# Designing a nanobody against the quinol monooxygenase YgiN

The target is the quinol monooxygenase YgiN from Silvimonas.

Target sequence: MFVQLVQSRLKDPNAHDVYLALTQDMLAWLRVQAGFVAYELYEGDGYFFDRLVWEDESSCRAAADRFMDTGTAFSMLALVQPEIHTLLGEEIVVAAAQPVA

Starting nanobody: QVQLQESGGGLVQAGGSLRLSCTASGRTDEITQMGWFRQAPGKEREFVATVTLRRGITDYADSVKGRFTISRDNAKNTVYLQMNSLKPEDTAVYYCAALDLGGAFSTEFPFYWGQGTQVTVSS

Modelled complex:
């Protein structure tokens, strides 16, 4: 599986609810993209970061290019600081706590 | 490094039409996408329309689909918003915006704003 991590910060903390509404629009868009597997959104101290999981790198990159053409992306970029940190990578090791039988 | 100047706002009756223009100046070769937002009194600024400058890909807010059309003239560094079938609810200050997506590994995505132009739709 191929993973994209994105970290961004709001310009104005009062835009919190507007930004979250836009993330719901983005999620609706993601769910119909080829190769989409999962999405997680996290809120830290003054940051949002998300984890997007794709079947492969080509699916991730194609979807990212198409998303940047959308009004949802345009609206989200208008609300965040211009410094956006993106990491891309393959899953190498995946582990979970052992379940209690 | 990019300046945006809107024009074409004004007063129009409901059902009427208006065309807004936005001309970019400065380092315009870095701009990849332009669009429009609007803000009514006491409301949050909302997305209206966008167009990618190279490919001409457009997107619209649901509230304006079928009534508004965004277009571009790259030779003039200008985008237009044709607003038809205007409603009192379209009354707002309309802001031009521009985005620089940069290259594949850019760490910044600068977003530029115009000063706004007033559109008033009377019933």
């Amino acid at each position: 599986m191929f993973v994209q991590l994105v970290q961004s910060r709001l310009k104005d903390p009062n835009a919190h609810d507007v930004y979250l509404a836009l993330t719901q629009d983005m999620l609706a868009w993601l769910r119909v993209q080829a190769g989409f597997v999962a999405y997680e959104l996290y809120e830290g101290d003054g940051y949002f970061f998300d984890r997007l999981v794709w079947e492969d790198e080509s699916s991730c990159r194609a979807a990212a290019d198409r998303f940047m053409d959308t009004g949802t992306a345009f609206s989200m970029l208008a609300l965040v600081q211009p410094e956006i940190h993106t990491l891309l990578g393959e899953e190498i090791v995946v582990a979970a706590a052992q379940p209690v039988a | 490094q990019v300046q945006l100047q809107e024009s074409g706002g004004g007063l129009v009756q409901a059902g009427g039409s208006l065309r807004l223009s936005c001309t970019a100046s400065g380092r315009t070769d870095e701009i990849t996408q332009m669009g429009w937002f609007r803000q009514a009194p006491g409301k949050e600024r909302e997305f209206v329309a966008t167009v990618t400058l190279r490919r001409g890909i457009t997107d619209y807010a649901d509230s304006v689909k079928g009534r508004f059309t965004i277009s571009r003239d790259n030779a003039k560094n200008t985008v237009y918003l044709q607003m038809n079938s205007l409603k009192p609810e379209d009354t707002a200050v309309y802001y031009c915006a521009a985005l620089d997506l940069g290259g594949a590994f850019s760490t910044e995505f600068p977003f530029y704003w115009g000063q706004g132009t007033q559109v008033t739709v009377s019933s």

All structures and binding outcomes here are computed predictions, not measurements.

## Around the target's F74 and D69

In the nanobody, numbered sequentially, CDR3 residue A97 touches the target's F74, and F111 lies against its F74, L77 and A78. Suppose we claim that A97P/F111Y impairs recognition. True? True, predicted recognition falls sharply. Y111 adds a hydrogen bond to the target's F74 backbone, but the binder's L99 loses L77. Either the proline or the hydroxyl may disturb this hydrophobic cluster.

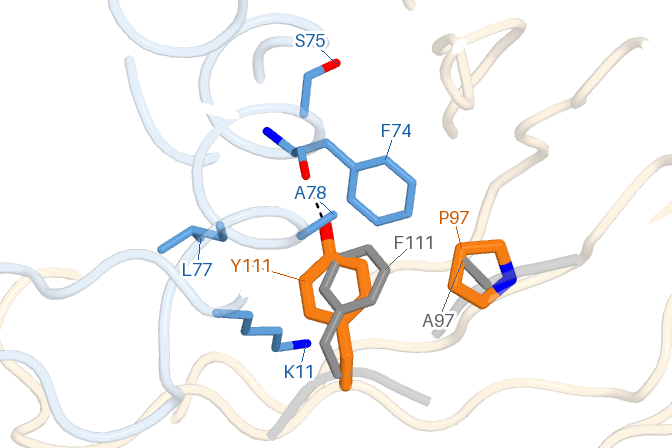
A97P/F111Y beside the target's F74, L77 and A78, with old side chains gray, new ones orange and target residues blue. Each close-up shows one of several predicted models, with close polar atoms joined by dashes; only those that persist from model to model count as bonds in the text.

Q33, in CDR1, also rests on the target's F74. Does Q33H do anything to binding? Not really, it is predicted to be neutral, so we keep the starting sequence as the working design. Histidine holds F74 and hydrogen-bonds to the target's M68 backbone, without evident benefit.

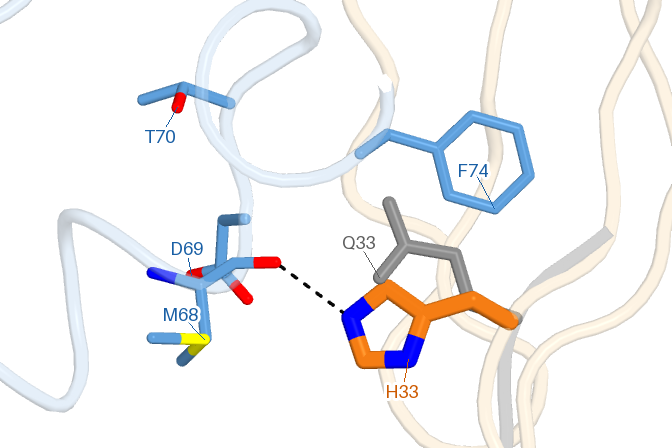
Q33H with the target's M68, D69 and F74.

The binder's M34 grazes the target's F74, R55 forms a salt bridge with D69, D59 contacts T70 and G71, and F109 holds P82 and I84. Should M34P/R55H/D59H/F109M be considered a gain-of-binding variant? No, the predicted loss is large. No reliable pose emerges, so we cannot single out a cause.

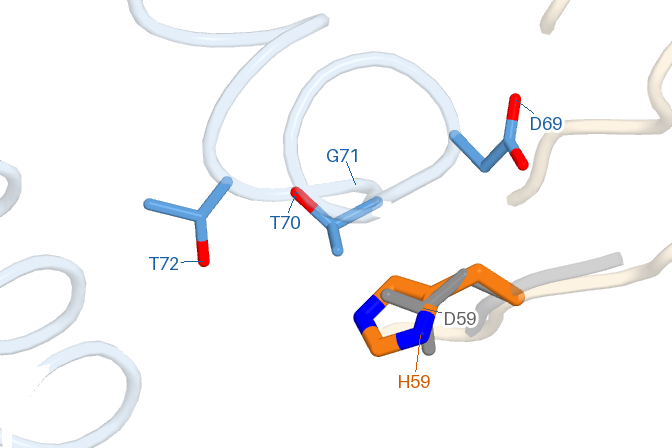
D59H laid onto the earlier pose, near the target's D69, T70 and G71.

The binder's G35 just reaches the target's F74, while F109 makes a backbone hydrogen bond with P82. Is it true that G35P/F109P would impair recognition? Yes, severely, in the model, which cannot place the binder with confidence. Proline has no backbone NH to donate, which could matter at either site.

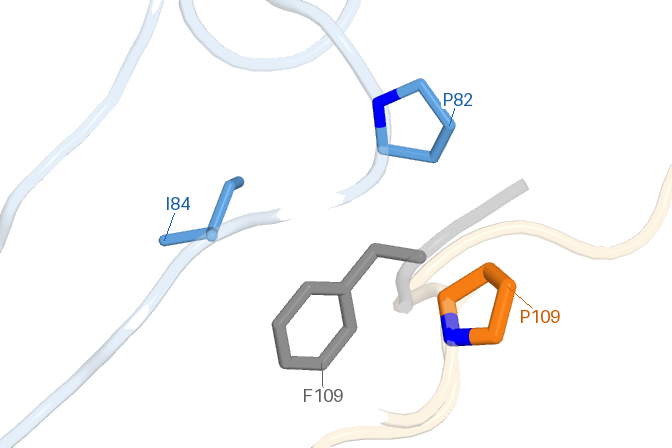
F109P near the target's P82 and I84.

Return to the binder's F111, against the target's F74, L77 and A78. Does F111W change binding? Yes, predicted binding is much weaker, and the pose is uncertain. The larger ring probably overfills the space.

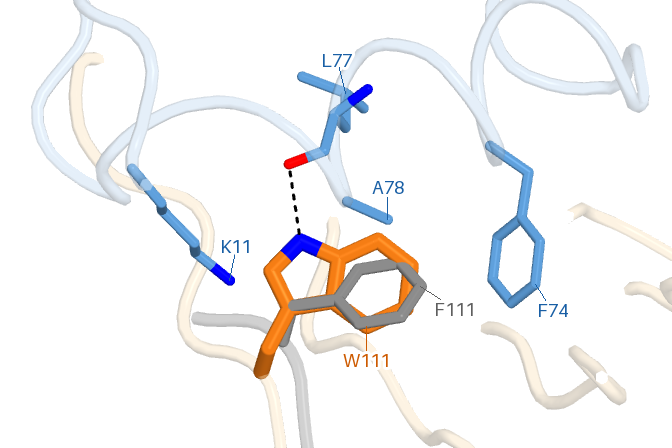
F111W with the target's F74, L77 and A78.

Would Q33V, replacing the glutamine on the target's F74, gain binding? No, it is expected to lose binding. Valine still touches F74, so contacts explain little; perhaps the site prefers a longer, polar side chain.

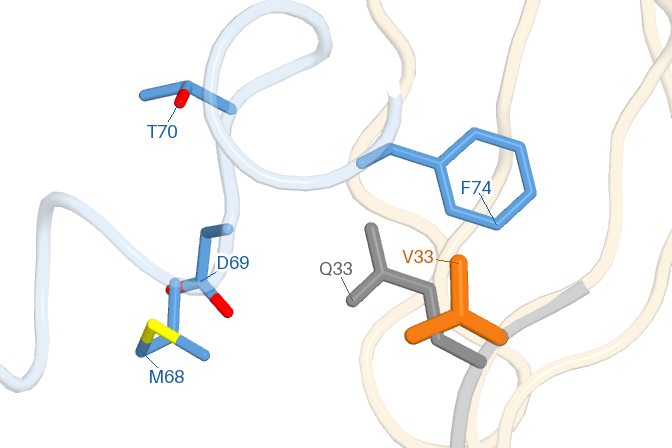
Q33V with the target's M68, D69 and F74.

CDR2's I57 leans on the target's D69, and CDR3's E108 sits against the like-charged E83. I57Y/E108A would impair recognition: true or false? True, modelled recognition declines. Y57 retains D69 and A108 touches P82. Any relief from charge repulsion may be outweighed by bulk at 57.

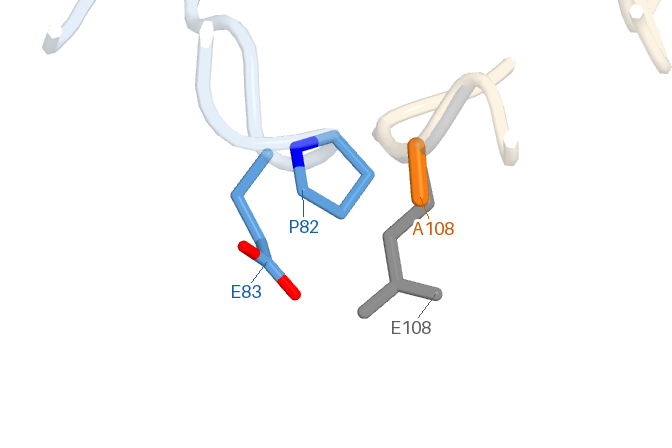
E108A near the target's P82 and E83.

Does I57W alone, at that same contact with the target's D69, affect binding? Yes, it greatly weakens predicted binding. Tryptophan still meets D69, but the binder's R55 loses its salt bridge there, suggesting that the big ring crowds it out.

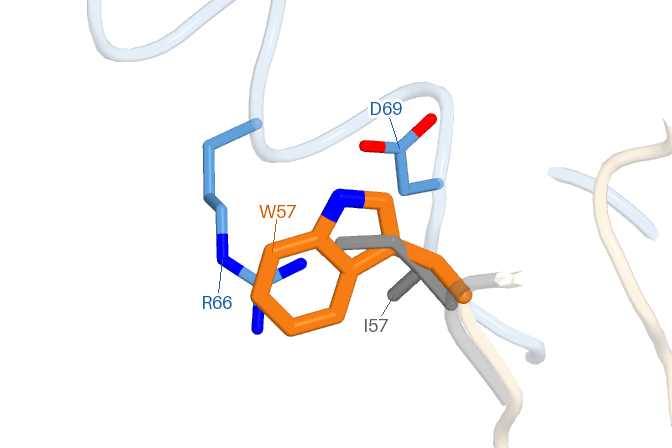
I57W near the target's R66 and D69.

## Along the target's M68 and the I84 edge

The binder's E30 has no steady contact, Q33 touches the target's F74, L101 touches M68, and T107 pairs backbone to backbone with I84. Is E30S/Q33H/L101I/T107N a gain-of-binding variant? Yes, it gains predicted binding and becomes the working design. Those contacts persist, H33 bonds to the M68 backbone, and the binder's F105 reaches the target's C60. Since Q33H alone was neutral, the other edits probably contribute.

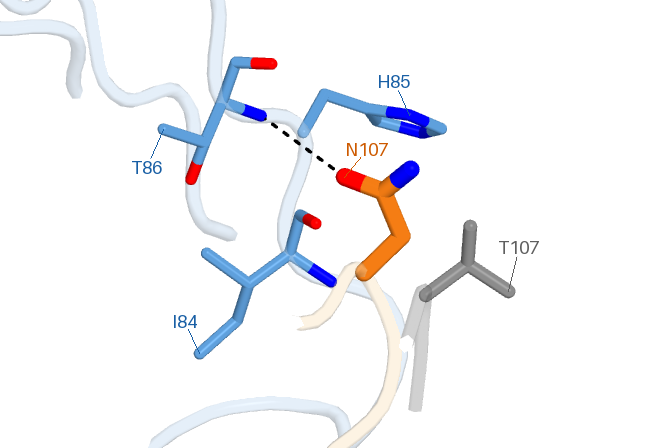
T107N beside the target's I84, H85 and T86.

CDR1's M34 only brushes the target's F74. Would M34A impair recognition? No, predicted recognition stays steady, and we retain methionine. Alanine's contact is equally faint, so this side chain probably contributes little to the interface.

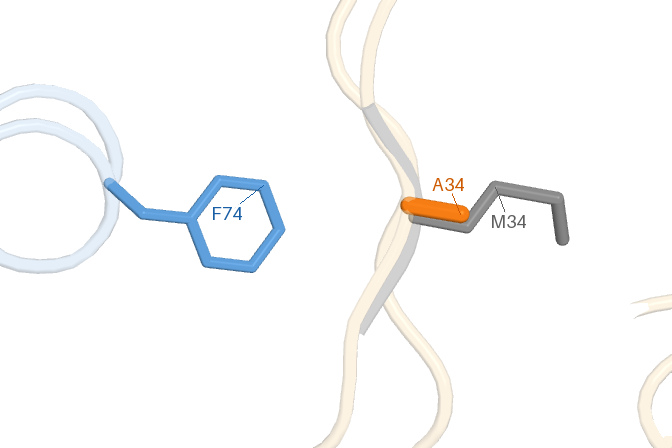
M34A near the target's F74.

The binder's I57 touches the target's D69, D59 bonds to the G71 backbone, and A104 touches A64. Does I57P/D59S/A104F do anything to binding? Yes, it strengthens it in the model, and we carry all three edits forward. S59 preserves the G71 bond, and F104 spreads over R61, A64 and L88, while the binder's F105 loses Q4 and C60. P57 stays on D69, to which the binder's T52 now hydrogen-bonds. Proline may be settling CDR2, though this step cannot assign credit.

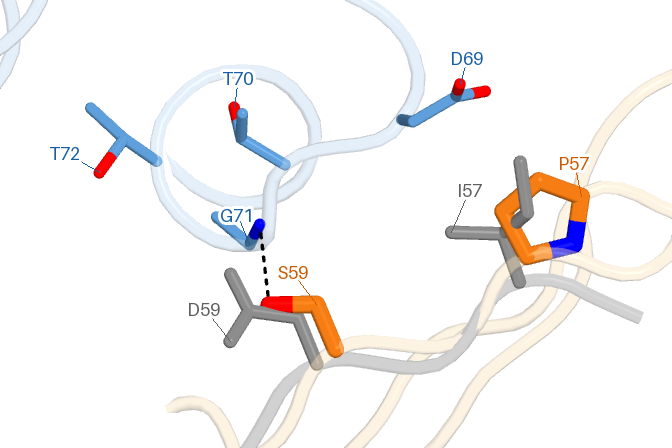
I57P/D59S with the target's D69, T70 and G71.

CDR3's F109 lies on the target's L77 and I84 and bonds to the P82 backbone. Should we count F109E as a gain? No, modelled binding drops. Glutamate finds a salt bridge with the target's K11 but abandons those contacts, and the binder's N107 loses its backbone bond with I84. A charge pair seems a poor substitute for a hydrophobic anchor.

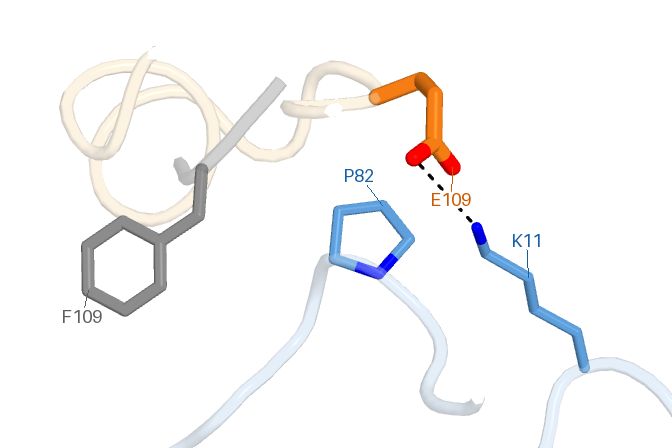
F109E with the target's K11 and P82, the old binder laid onto the new pose.

## Between the target's G71 and A64

The binder's S59 touches the target's T70 and bonds to the G71 backbone. Is it true that the reversal S59D impairs recognition? Not true; predicted recognition improves, and aspartate rejoins the working design. It keeps both contacts and also packs against G71. A carboxylate may suit the backbone NH groups at this helix's start. Notice that a successful combination can hide an unhelpful edit.

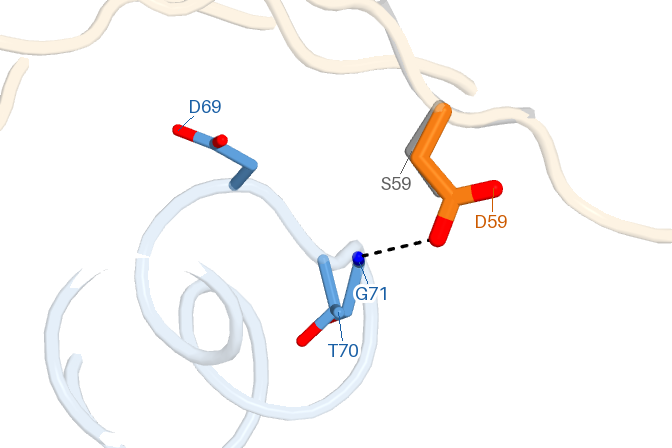
S59D with the target's D69, T70 and G71.

In the working design, F104 now touches only the target's A64, and P110 skims P82. Does F104A/P110S alter binding? Yes, predicted binding strengthens, and we keep both edits. A104 meets A64 and M68, S110 has no stable contact, and the binder's F105 settles onto the target's Q4, C60 and A64. The neighbouring phenylalanines may have competed for one surface, although serine could also help by relaxing the loop.

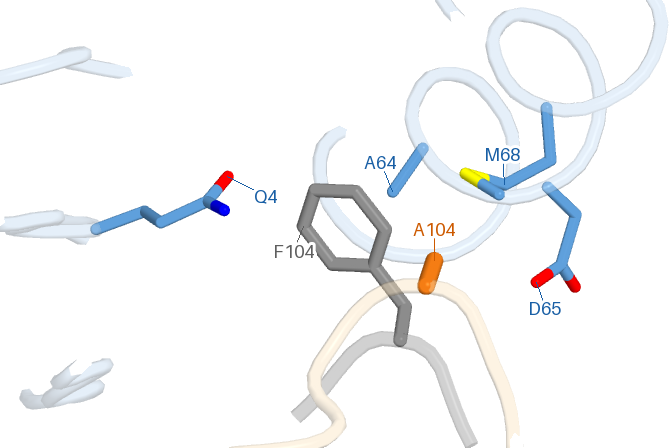
F104A with the target's A64, D65 and M68.

The binder's D59 holds the target's T70 and G71, and L99 lies on F74 and L77. Is D59L/L99F a gain-of-binding variant? No, the computed loss is large. L59 cannot make the side-chain bond to G71, and F99 loses L77. The binder's H33 and T52 also lose their hydrogen bonds, suggesting that the whole patch shifts.

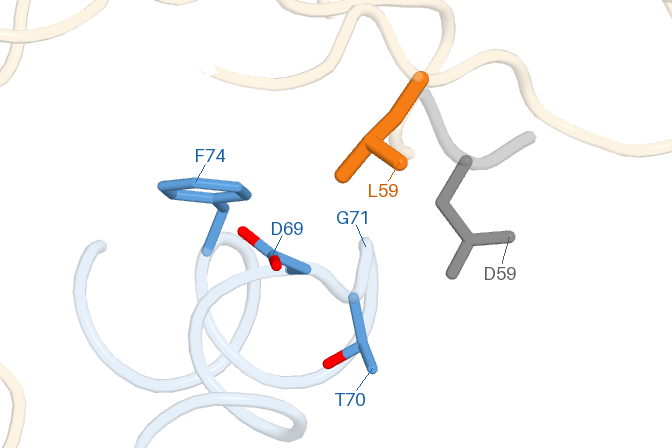
D59L near the target's D69, T70, G71 and F74.

## The target's I84 to T86 and the F74 face

The binder's G35 barely reaches the target's F74, S106 brushes I84 and T86, and N107 hydrogen-bonds to both their backbones. Suppose G35L/S106T/N107H impairs recognition. True? True, predicted recognition suffers. T106 changes little, and H107 keeps I84 but drops T86. L35 presses on F74 as the binder's F47 loses it, so crowding may add to the cost.

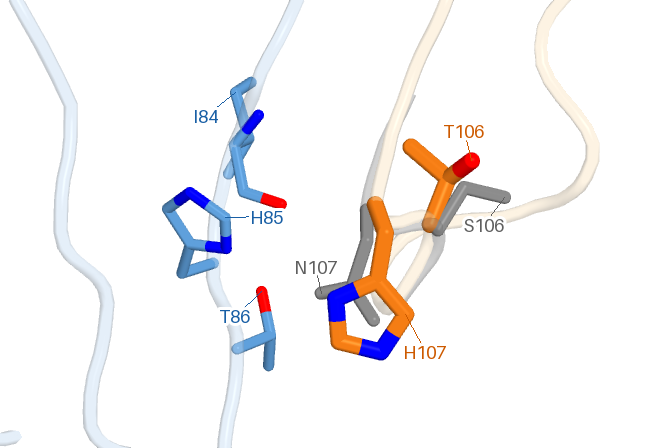
S106T/N107H beside the target's I84, H85 and T86.

With G35 hardly touching the target's F74, and F109 nestled among its L77, V80, Q81, P82 and I84, does G35N/F109W affect binding? Yes, it is predicted to weaken it greatly. N35 meets F74 while the binder's A97 loses it, and W109 keeps only L77 and I84, without the P82 backbone bond. Both sites may lack room for larger residues.

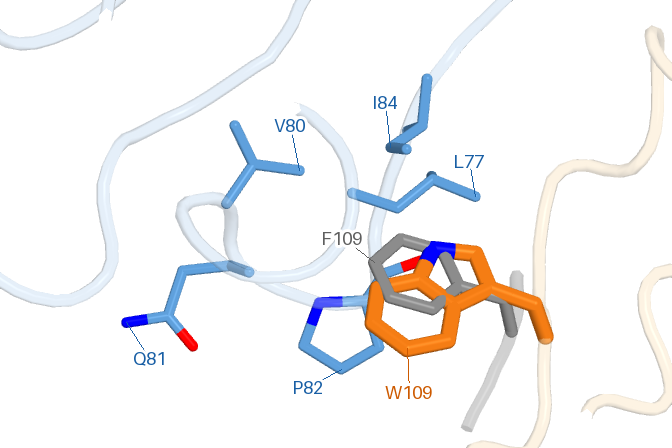
F109W among the target's L77, V80, Q81, P82 and I84.

The binder's D59 grips the target's T70 and G71, A97 touches F74, S106 grazes I84 and T86, and N107 bonds to both. Should D59N/A97G/S106G/N107I be considered a gain? No, expected binding falls steeply. N59 keeps the G71 bond but packs less, G97 nearly leaves F74, and I107 loses T86. The binder's A104 and F105 shed contacts too, perhaps because two new glycines loosen CDR3.

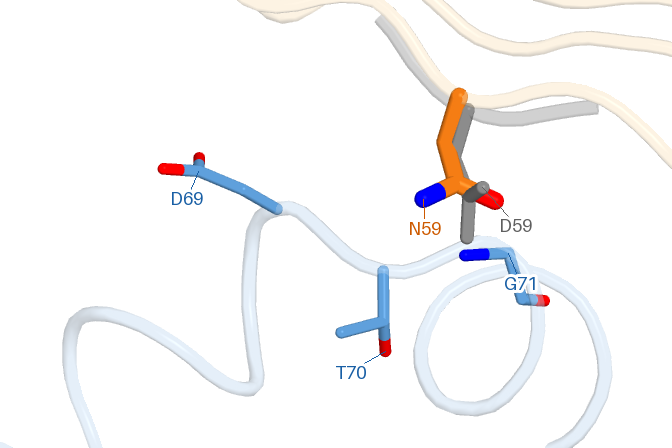
D59N with the target's D69, T70 and G71.

## What this target asks of a binder

The best design is the working design reached with F104A/P110S. It differs from the start by E30S/Q33H/I57P/L101I/T107N/P110S and has much stronger predicted binding, with a confidently modelled interface.

Its sequence: QVQLQESGGGLVQAGGSLRLSCTASGRTDSITHMGWFRQAPGKEREFVATVTLRRGPTDYADSVKGRFTISRDNAKNTVYLQMNSLKPEDTAVYYCAALDIGGAFSNEFSFYWGQGTQVTVSS

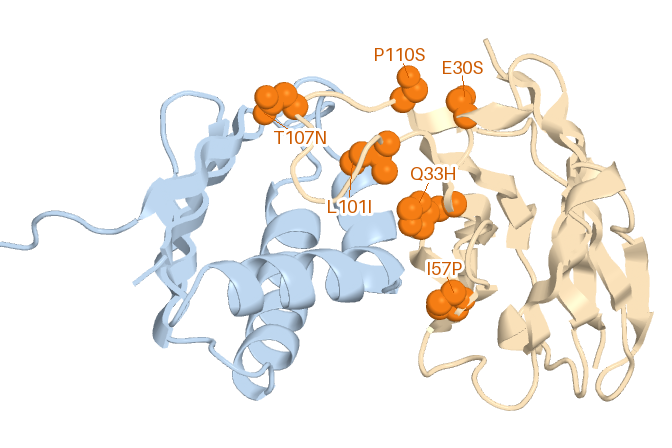
The final complex, with the target pale blue, the binder pale orange and side chains that differ from the start as orange spheres.

The predictions favor a snug, largely hydrophobic cradle for the target's F74, L77 and A78, built from the binder's F37, F47, T50, A97, L99, F111 and W113, with glycine at 35 apparently leaving room. Beside it they favor polar partners: H33 for the target's M68 backbone, T52 and R55 for D69, and aspartate at 59 for G71, with a compact residue at 57.

In CDR3, they favor aliphatic 101 against the target's M68, a small residue at 104 beside F105, asparagine at 107 for the I84 and T86 backbones, and phenylalanine at 109 between L77 and I84. They argue against tryptophan at 57 or 111, valine at 33 and glutamate at 109, and, less certainly, against any side chain at 35. Above all, a new hydrogen bond or salt bridge is not expected to repay the loss of close packing.